The target was a DUF982 domain-containing protein from Ensifer.

Target sequence: MVESWNKCVIISLPELDGAQIVWTPNKATVLLGENWPAASGVAYFDAVDKCSDAMVGTYPWEQVRVAFIAAIAEAKVTRLR

Starting antibody Fv: VH: QVQLVQSGAEVKKPGSSVKVSCKASGGSINDAAISWVRQAPGQGLEWMGWIVPAYGTINYAQKFQGRVIITADESSNTAYMELNSLKSEDTAVYYCAKRDIPDYYSGSRYHREIKEIWGQGTMVTVSS VL: DIVLTQTPLSLPVSLGDQASISCRSSQSRLPKILPLFLHWYLQKPGQSPKLLIYKGSNRASGVPDRFSGSGSGTDFTLKISRVEAEDLGVYFCSQAVQDSLPTFGAGTKLELK

Predicted complex (target, then binder):
Amino acid sequence: MVESWNKCVIISLPELDGAQIVWTPNKATVLLGENWPAASGVAYFDAVDKCSDAMVGTYPWEQVRVAFIAAIAEAKVTRLR
Amino acid sequence: QVQLVQSGAEVKKPGSSVKVSCKASGGSINDAAISWVRQAPGQGLEWMGWIVPAYGTINYAQKFQGRVIITADESSNTAYMELNSLKSEDTAVYYCAKRDIPDYYSGSRYHREIKEIWGQGTMVTVSS
Amino acid sequence: DIVLTQTPLSLPVSLGDQASISCRSSQSRLPKILPLFLHWYLQKPGQSPKLLIYKGSNRASGVPDRFSGSGSGTDFTLKISRVEAEDLGVYFCSQAVQDSLPTFGAGTKLELK
């Protein structure tokens, strides 16, 4: 069964061509772990912790979206939607 | 202090089922992920699945899908693992482990502490 | 599923020795965060496993500072600066990334020579 957030997050990252449409903690984890412009800061590590917890089932998937948006703001990543 | 007490050792015949209990005291199973892990004699650890009662989520390792049923009874503060169609290869010590859902209110560190405790283990022997 | 390869499988020591145990993850992606998914457990003889190091390098409550965890990429190390008798047992690494359930390494038995 495929689950997704109620609303996606759309961002632009310097290392990647085109908009990144994020529907799930799995995609958020890939972006945070491979393509994030600065792997530092309180919101960044909070989002990573929550992604880790969500993947083992100890944190709700929808709430990861909130943490991911905070990491976007912290890193000054361009948010399109 | 939180403790997990598991049901006693069992000897089972091939083809039968076993249901192991894991009762928590000093803390609620609803505030945690309850995992089941087994260890065959002289072998390593094998993750079987978990339940998170607060979120209503249950996950099973692919190897056990269709044979394992993990449940929780919040009124008795007890989690259960039932393994069906037992084979001799299922002879092992079965552990439950409780990993607390983090307290996001305290917010004192970048990395939230993982608080995890294990039950004493339940030996299940499958022999004819 | 993630395969965790531990070396050595058996580590004979004298009390007071420094010990080093390695864990290599088959997961080659997510290099910036992979250490945060890696945990270490100690199972003393006749006991249940106990969380020792979480998220790569953080000592669980009550774990002495002679234990340290480190690592980057896919390679992780647990070090014991001076082995004591209560440190004897089997050490397991564990990791869960993306959609996989946690897996464990095969274990490293720390035992007296």
């Amino acid at each position: 069964m495929v689950e997704s957030w109620n609303k996606c997050v759309i961002i632009s990252l310097p290392e990647l061509d085109g908009a990144q449409i994020v529907w799930t903690p799995n995609k958020a984890t890939v972006l945070l772990g491979e393509n994030w412009p600065a792997a530092s800061g309180v919101a960044y590590f909070d989002a990573v912790d929550k992604c880790s917890d969500a993947m083992v089932g100890t944190y709700p998937w929808e709430q990861v979206r909130v943490a991911f948006i905070a990491a976007i703001a912290e890193a000054k990543v361009t948010r399109l939607r | 202090q939180v403790q997990l007490v598991q049901s006693g050792a069992e000897v089972k015949k091939p083809g039968s089922s076993v249901k192991v209990s894991c009762k928590a005291s000093g803390g609620s199973i609803n505030d945690a992920a309850i995992s089941w892990v087994r260890q065959a004699p002289g072998q390593g650890l094998e993750w079987m699945g978990w339940i998170v009662p607060a979120y209503g989520t249950i996950n099973y390792a692919q190897k056990f899908q269709g044979r394992v049923i993990i449940t929780a009874d919040e009124s008795s503060n007890t989690a259960y693992m039932e393994l069906n169609s037992l084979k001799s290869e299922d002879t092992a010590v079965y552990y439950c482990a409780k990993r607390d859902i983090p307290d996001y209110y305290s917010g004192s560190r970048y990395h939230r502490e993982i608080k995890e405790i294990w039950g004493q283990g339940t030996m299940v022997t499958v022999s004819s | 599923d993630i395969v965790l390869t531990q070396t050595p499988l058996s580590l004979p020591v004298s009390l007071g020795d420094q010990a080093s145990i390695s864990c290599r993850s088959s997961q080659s992606r997510l290099p910036k965060i992979l250490p945060l998914f890696l945990h270490w457990y100690l199972q003393k003889p006749g006991q249940s496993p106990k969380l020792l190091i979480y998220k790569g390098s953080n000592r669980a409550s009550g774990v002495p500072d002679r234990f340290s965890g480190s690592g980057s990429g896919t390679d992780f190390t647990l070090k014991i600066s001076r082995v004591e008798a209560e440190d004897l047992g089997v050490y397991f690494c564990s990791q869960a990334v993306q959609d996989s359930l946690p897996t464990f390494g095969a274990g490293t038995k720390l035992e007296l020579k």

All structures and outcomes here were predicted by computer, and none was measured in an experiment.

Step 1 combined VH Ala33His, VH Tyr110Phe, VL Leu36Ile and VL Val97Ile (numbering is sequential along each chain, and residues without VH or VL are the target's). VH Tyr110 had rested against Val42 and Phe45, and VL Leu36 against Phe45 and Val48. VH Ala33 had grazed Thr58, while VL Val97 had no steady partner. The set was predicted to destabilize the complex greatly, so the starting design remained the reference, the best design so far. No reliable pose emerged to explain why.

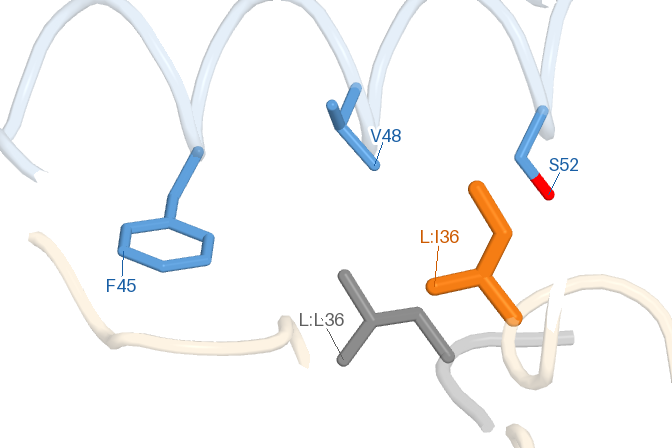
VL Leu36Ile near Phe45, Val48 and Ser52, with the old side chain gray, the new one orange and target residues blue. Throughout, dashed lines are the polar contacts of just the one model drawn; the description keeps to bonds found in a majority of the models.

Step 2 made VH Tyr55Arg, VH Arg112Gln, VL Ala96Asn and VL Asp99Thr. In that order, the old residues had covered Thr58 to Pro60, formed a salt bridge with Asp46, brushed Val56 and hydrogen-bonded to Asn26. The prediction was a less stable complex. The variant could not be placed confidently, so lost aromatic packing was only one possible cause.

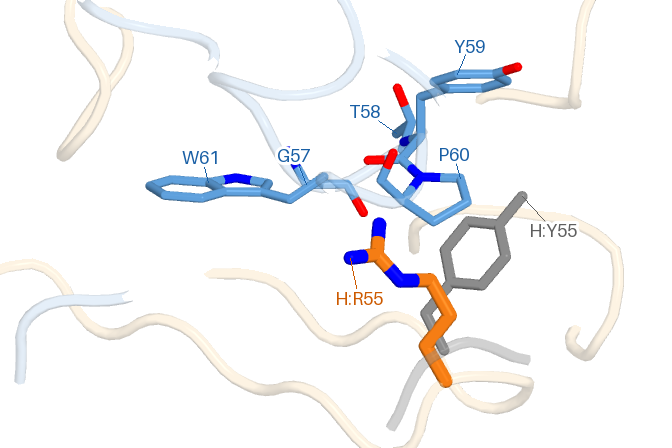
VH Tyr55Arg laid onto the reference pose, beside target residues Gly57 to Trp61.

Step 3 tried VL Ala96Trp alone, at a position that had only brushed Val56. It was predicted to destabilize the complex. The pose was uncertain, but the bulky indole may have lacked room.

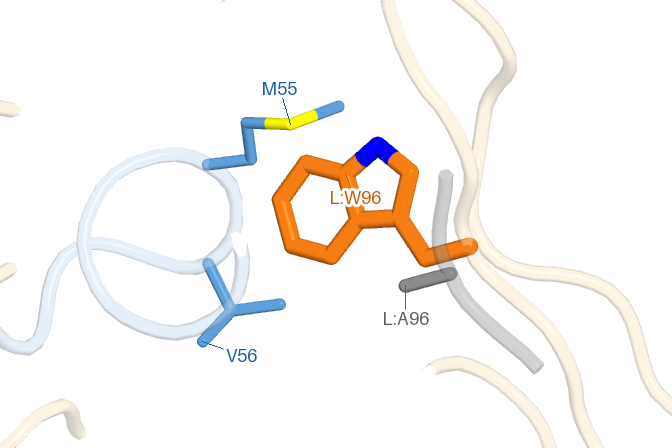
VL Ala96Trp near target Met55 and Val56.

Step 4 brought together VH Glu116Asp, VL Arg29Asp, VL Phe37Leu and VL Gln98Gly. VL Arg29 had formed a salt bridge with Glu34, VL Phe37 had leaned on Ser52, and VL Gln98 had skimmed Asn26, Val30 and Met55. VH Glu116 had no lasting contact. A large destabilization was predicted, with no dependable pose. An acid near Glu34 or the missing phenyl ring could have contributed.

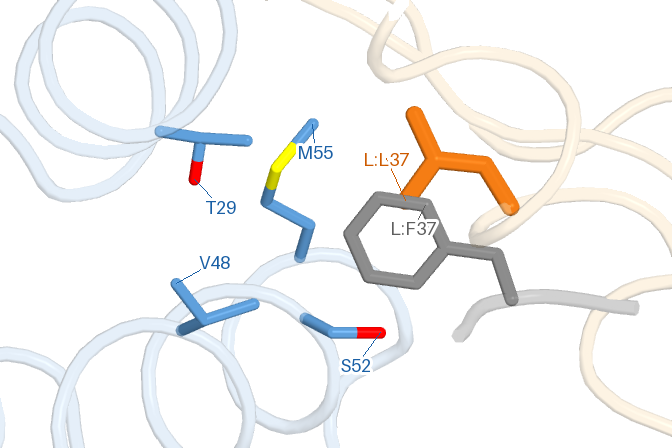
VL Phe37Leu among target Thr29, Val48, Ser52 and Met55.

Step 5, VL Leu30Val, shortened a residue that lay against Thr29, Val30, Gly33 and Glu34 and made a backbone hydrogen bond to Glu34. Predicted stability was essentially unchanged, and leucine stayed. Valine preserved those contacts, suggesting that either aliphatic side chain could cover this patch of helix.

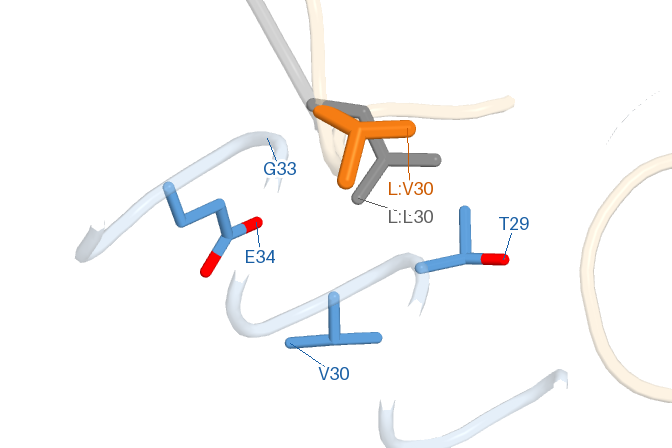
VL Leu30Val beside target Thr29, Val30, Gly33 and Glu34.

In step 6, VH Arg112Asn replaced an arginine that paired with Asp46 but also sat near the positive Lys50. The modelled complex was about as stable as before, and the reference stood. Asparagine hydrogen-bonded to Asp49, which, together with relief from repulsion, perhaps offset the lost salt bridge.

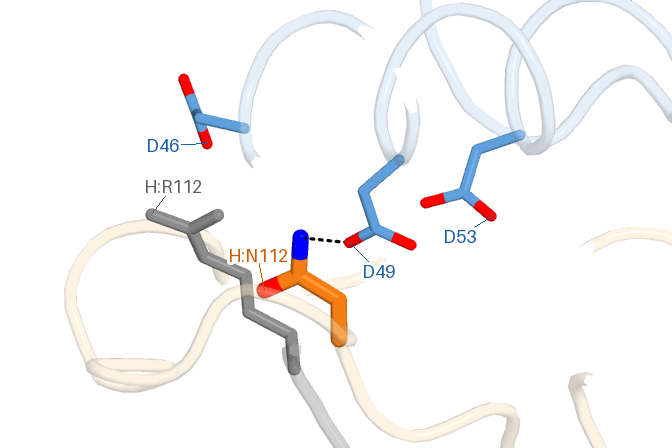
VH Arg112Asn near target Asp46, Asp49 and Asp53.

Step 7 introduced VL Pro102Ile in CDR-L3, where proline had made no steady contact. This substitution was predicted to stabilize the complex and entered the reference. Isoleucine reached Val56, as did VH Arg99, and hydrogen bonds appeared from VH Tyr104 to the Thr58 backbone and from the VL Leu36 backbone to Ser52. Burying the hydrophobic Val56 was a likely source of the gain.

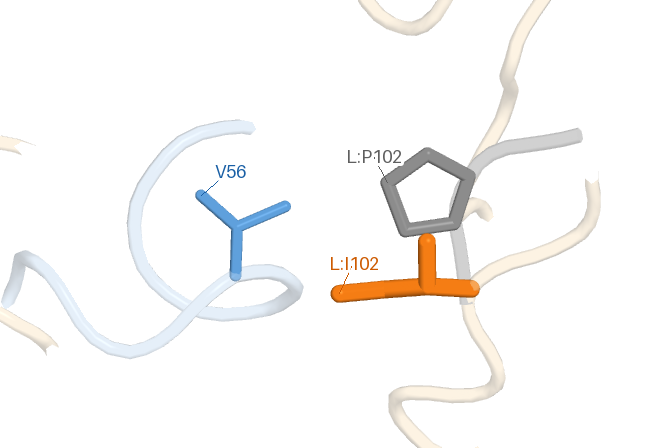
VL Pro102Ile beside target Val56.

Step 8 joined VH Val52Thr, VH Ile101Leu, VL Lys32Arg and VL Ser100Ala. VH Val52 had touched Gly57, VH Ile101 had grazed Thr58, and VL Ser100 had met Met55, while VL Lys32 by then had no steady partner. The computed complex became more stable, and all four were carried forward. Threonine hydrogen-bonded to the Gly57 backbone, leucine settled against Thr58, alanine kept Met55, and arginine skimmed Gly33 and Ala39. A hydroxyl suits the accessible backbone of a glycine, though no substitution could be credited alone.

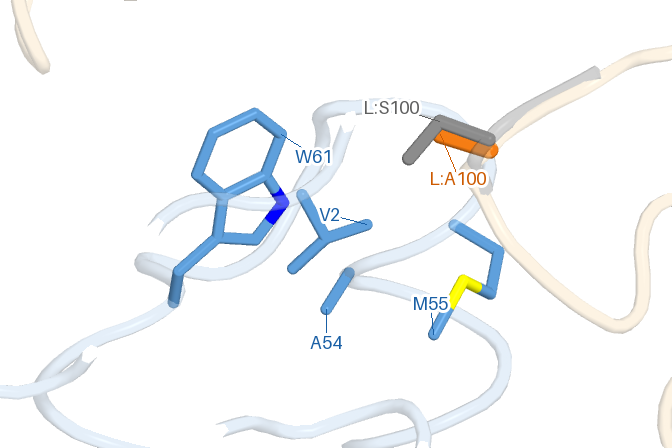
VL Ser100Ala among target Val2, Ala54, Met55 and Trp61.

Step 9 tested VH Trp50His, VH Leu101Tyr, VH Tyr104Arg and VL Asp99Leu. VH Trp50 had spanned Val56, Gly57 and Trp61, and VH Leu101 had touched Thr58. VH Tyr104 had lain against Lys50 and Tyr59 while hydrogen-bonding to Asp53, and VL Asp99 had bonded to Asn26. Together they were predicted to destabilize the complex. Histidine retained only Val56 and arginine had no steady contact, although the new tyrosine kept Thr58 and the new leucine met Pro25, Asn26 and Met55. The lost aromatic packing probably outweighed those additions.

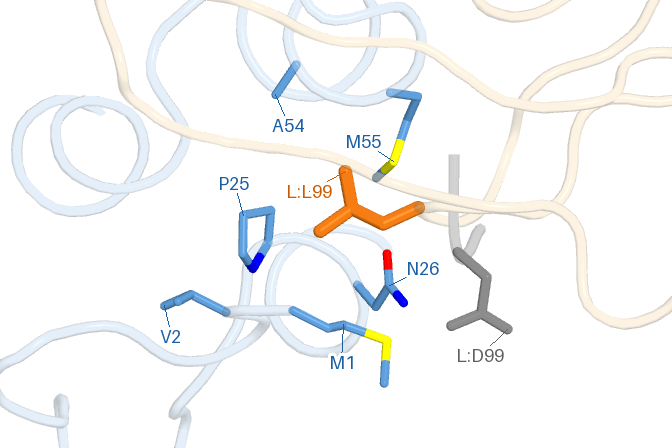
VL Asp99Leu near target Pro25, Asn26 and Met55.

Step 10 comprised VH Asp100Leu, VH Tyr104Ile, VL Arg29Tyr and VL Ile33Tyr. VH Asp100 had grazed Thr58, and VH Tyr104 had engaged Lys50, Asp53 and Tyr59. VL Arg29 had paired with Glu34, and VL Ile33 had covered Gly33 and Val48. Predicted stability fell. VH Ile104 contacted Tyr59 and Pro60 but could not bond to Asp53, and the Glu34 salt bridge vanished. VL Tyr33 added Leu32 and a hydrogen bond to the Thr29 backbone, yet VL Leu30 lost Val30 and Glu34, so the larger rings may have displaced CDR-L1.

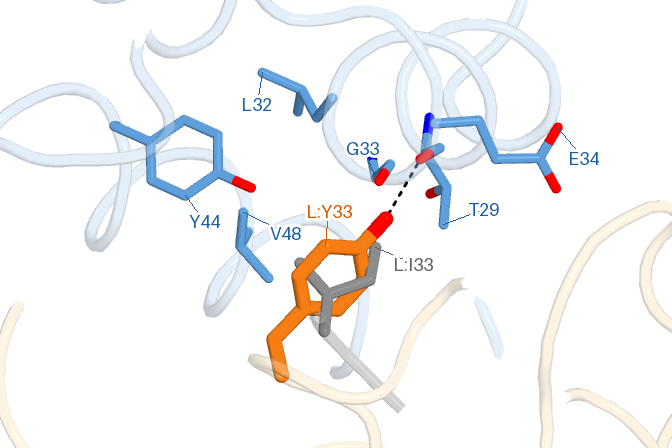
VL Ile33Tyr among target Thr29, Leu32, Gly33 and Val48.

Step 11, VL Ala100Val, enlarged a side chain that rested on Met55. The change was predicted to be destabilizing. Valine also reached Trp61, but VL Asp99 lost a hydrogen bond to Asn26 while the VL Gln98 backbone gained one. The branched side chain may have nudged CDR-L3 into a poorer fit.

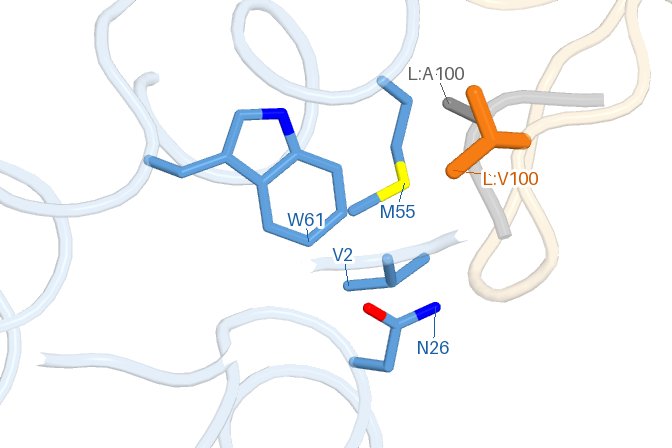
VL Ala100Val near target Val2, Asn26, Met55 and Trp61.

Step 12 made only VH Tyr104Pro, at the CDR-H3 residue that engaged Lys50, Asp53 and Tyr59. A less stable complex was predicted. Proline made no lasting contact, suggesting that the ring's packing and the hydroxyl's hydrogen bond mattered, although proline could also have reshaped the loop.

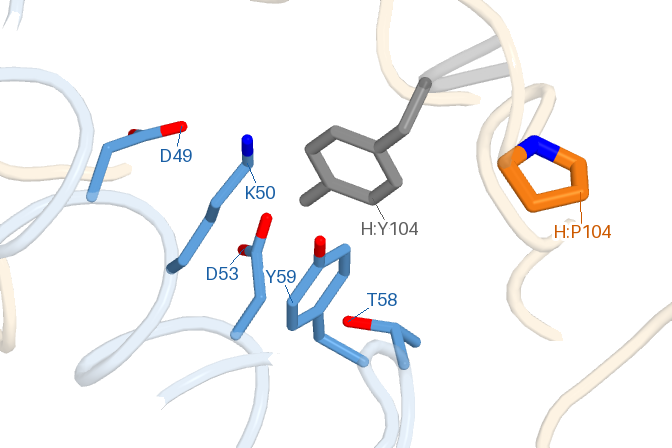
VH Tyr104Pro near target Lys50, Asp53 and Tyr59.

Step 13 combined VH Ala32Gly, VH Tyr110Ser, VL Leu36Ala and VL Leu101Glu. Of these positions, only VL Leu36 had steady contacts in the reference, touching Val48 and bonding through its backbone to Ser52. The group was predicted to stabilize the complex and gave the new reference. Alanine kept the backbone bond but not Val48. Elsewhere, VH Trp50 gained Met55 and VL Arg32 bonded to the backbones of Trp36 and Pro37, while VL Leu30 lost Thr29 and VL Asp99 lost a bond to Asn26. The benefit seemed indirect, perhaps from the loops resettling.

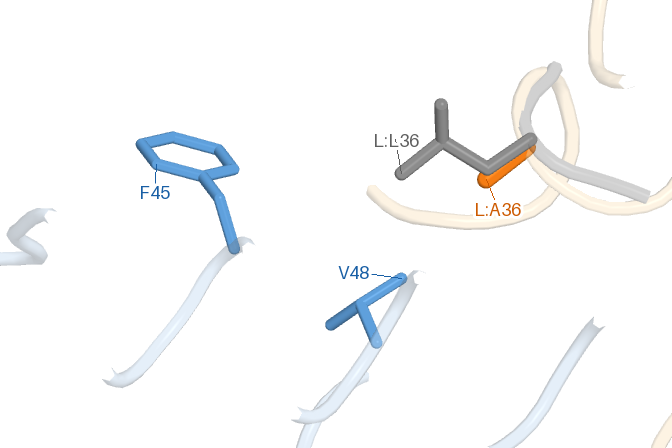
VL Leu36Ala beside target Phe45 and Val48.

Step 14 made VH Ser106Glu, VL Arg29Ser, VL Pro31Ser and VL Pro35Ile. Among them, VL Arg29 alone had consistently met the target, through packing and a salt bridge at Glu34. Predicted stability rose, and the variant became the reference. VL Ser29 still touched Glu34, and the other new residues had no steady partners. VL Arg32 gained Ala39 but lost bonds to Pro37 and Tyr44. These contacts did not explain the gain, though removing the prolines may have relaxed CDR-L1.

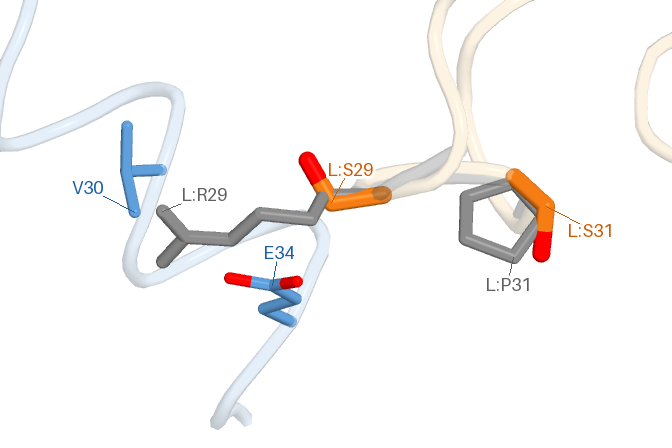
VL Arg29Ser and VL Pro31Ser near target Val30 and Glu34.

Step 15 tried VH Trp50Leu, VH Tyr104Phe, VH Glu106Arg and VL Ile33Thr. VH Trp50 had covered Met55, Val56, Gly57 and Trp61 and hydrogen-bonded to the Met55 backbone. VH Tyr104 had held Lys50, Asp53 and Tyr59, VL Ile33 had touched Gly33 and Val48, and VH Glu106 had no steady contact. The set was predicted to destabilize the complex severely. Leucine touched only Thr58 and phenylalanine only Tyr59, whereas threonine kept its predecessor's partners. Losing the broad indole and the tyrosine hydroxyl was a plausible cause.

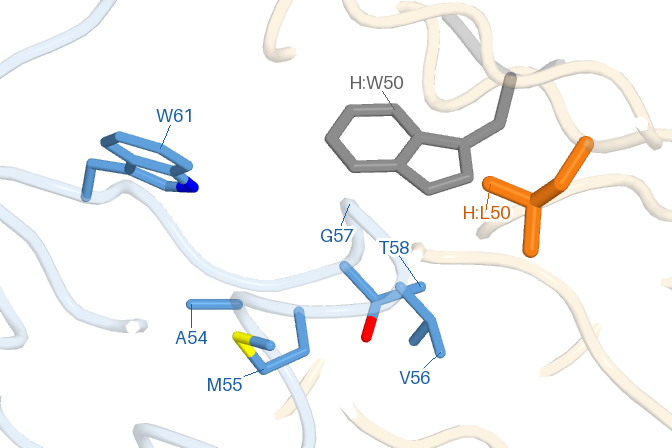
VH Trp50Leu beside target Ala54 to Thr58 and Trp61.

Step 16 grouped VH Ile58Leu, VH Arg99Val, VH Leu101Val and VL Ser29Ala. VH Ile58 had skimmed Met1 and Trp61, VH Arg99 and VH Leu101 had both met Thr58, and VL Ser29 had touched Glu34. The modelled complex was far less stable. VH Val99 and VL Ala29 kept their partners, but VH Val101 no longer reached Thr58. VH Thr52 also lost its bond to Gly57, and VH Tyr55 left Thr58 and Tyr59. Shorter CDR-H3 side chains may have loosened the hold on this whole target loop.

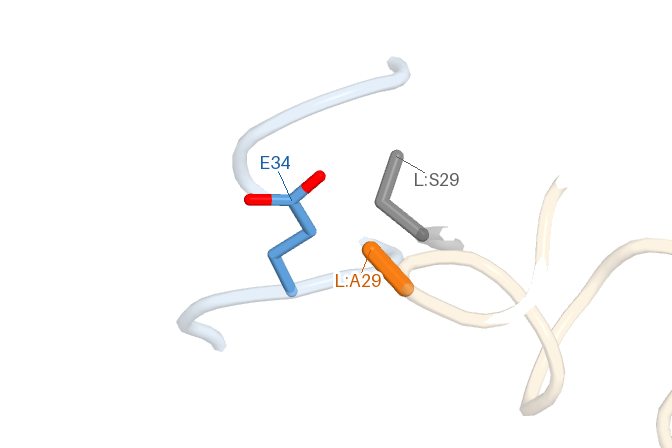
VL Ser29Ala beside target Glu34.

In step 17, VL Lys55Asp reversed the charge of a CDR-L2 residue that formed salt bridges with Asp49 and Asp53. It was predicted to destabilize the complex. The new carboxylate sat near Asp49, probably turning attraction into repulsion, and a new salt bridge from VH Arg112 to Asp49 did not make up the difference.

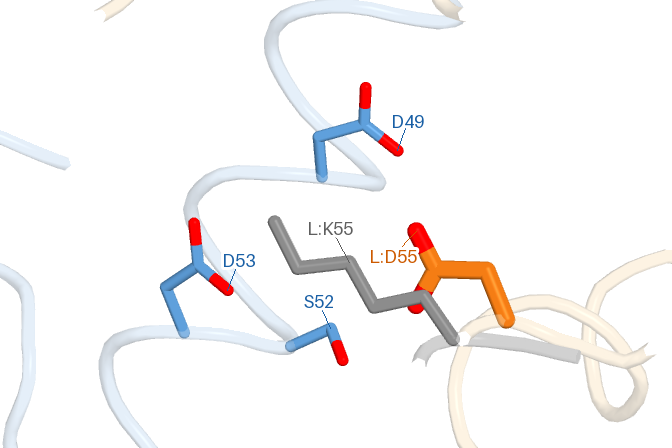
VL Lys55Asp near target Asp49, Ser52 and Asp53.

Step 18 combined VH Tyr55Ala, VH Asn59Leu, VH Arg99Phe and VL Arg32Lys. VH Tyr55 had covered Thr58 to Pro60, VH Asn59 had met Trp61, and VH Arg99 had touched Thr58. VL Arg32 had reached Ala39 and bonded to the backbones of Gly33, Glu34 and Trp36. Destabilization was predicted. Phenylalanine added Val56, but alanine and leucine had no steady contacts, and lysine merely brushed Gly33 and Trp36. Lost packing likely contributed, as did the removal of a guanidinium group able to span neighbouring carbonyls.

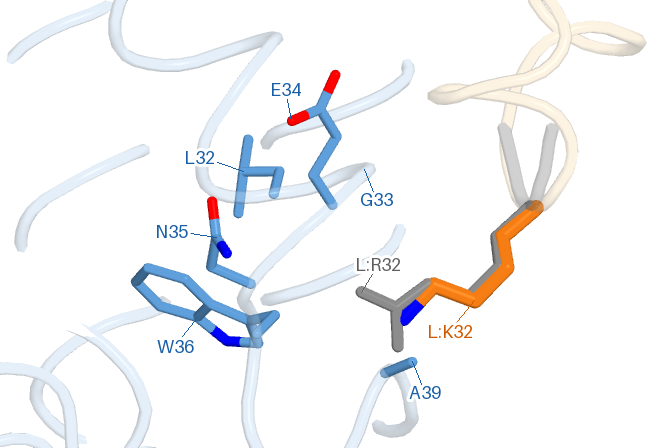
VL Arg32Lys beside target Leu32 to Trp36 and Ala39.

The best design was therefore the reference from step 14, which carried the substitutions of steps 7, 8, 13 and 14. Its complex was confidently modelled and predicted to be far more stable than the starting one.

Final design: VH: QVQLVQSGAEVKKPGSSVKVSCKASGGSINDGAISWVRQAPGQGLEWMGWITPAYGTINYAQKFQGRVIITADESSNTAYMELNSLKSEDTAVYYCAKRDLPDYYEGSRSHREIKEIWGQGTMVTVSS VL: DIVLTQTPLSLPVSLGDQASISCRSSQSSLSRILIAFLHWYLQKPGQSPKLLIYKGSNRASGVPDRFSGSGSGTDFTLKISRVEAEDLGVYFCSQAVQDAEITFGAGTKLELK

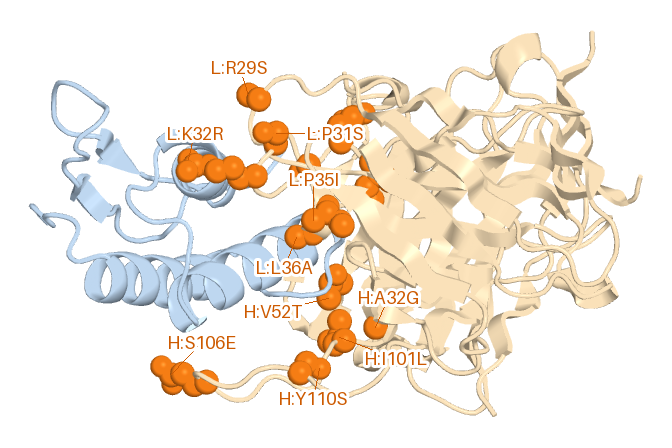
The whole final complex, with the target pale blue, the binder pale orange and side chains that differ from the start as orange spheres.

Overall, the predictions favored a binder that enclosed the target from Met55 to Trp61. That meant large aromatics at VH Trp50 and VH Tyr55, a hydroxyl at VH Thr52 for the Gly57 backbone, and enough length at VH Arg99 and VH Leu101 around Thr58, although these preferences came from grouped substitutions. Single substitutions gave firmer support to the hydrophobic VL Ile102 against Val56, the small VL Ala100 beside Met55, the ring and hydroxyl of VH Tyr104, and the positive VL Lys55 facing Asp49 and Asp53. Around Gly33, the favored design used VL Arg32 to bond to the target backbone, with leucine or valine serving about equally at VL position 30.

The predictions disfavored an acid at VL position 55, extra bulk at VL positions 96 and 100, and sets that stripped the aromatics from the target's Gly57 to Pro60 loop. Not every salt bridge needed preserving, since those to Glu34 and Asp46 were each given up in a variant with no predicted loss of stability.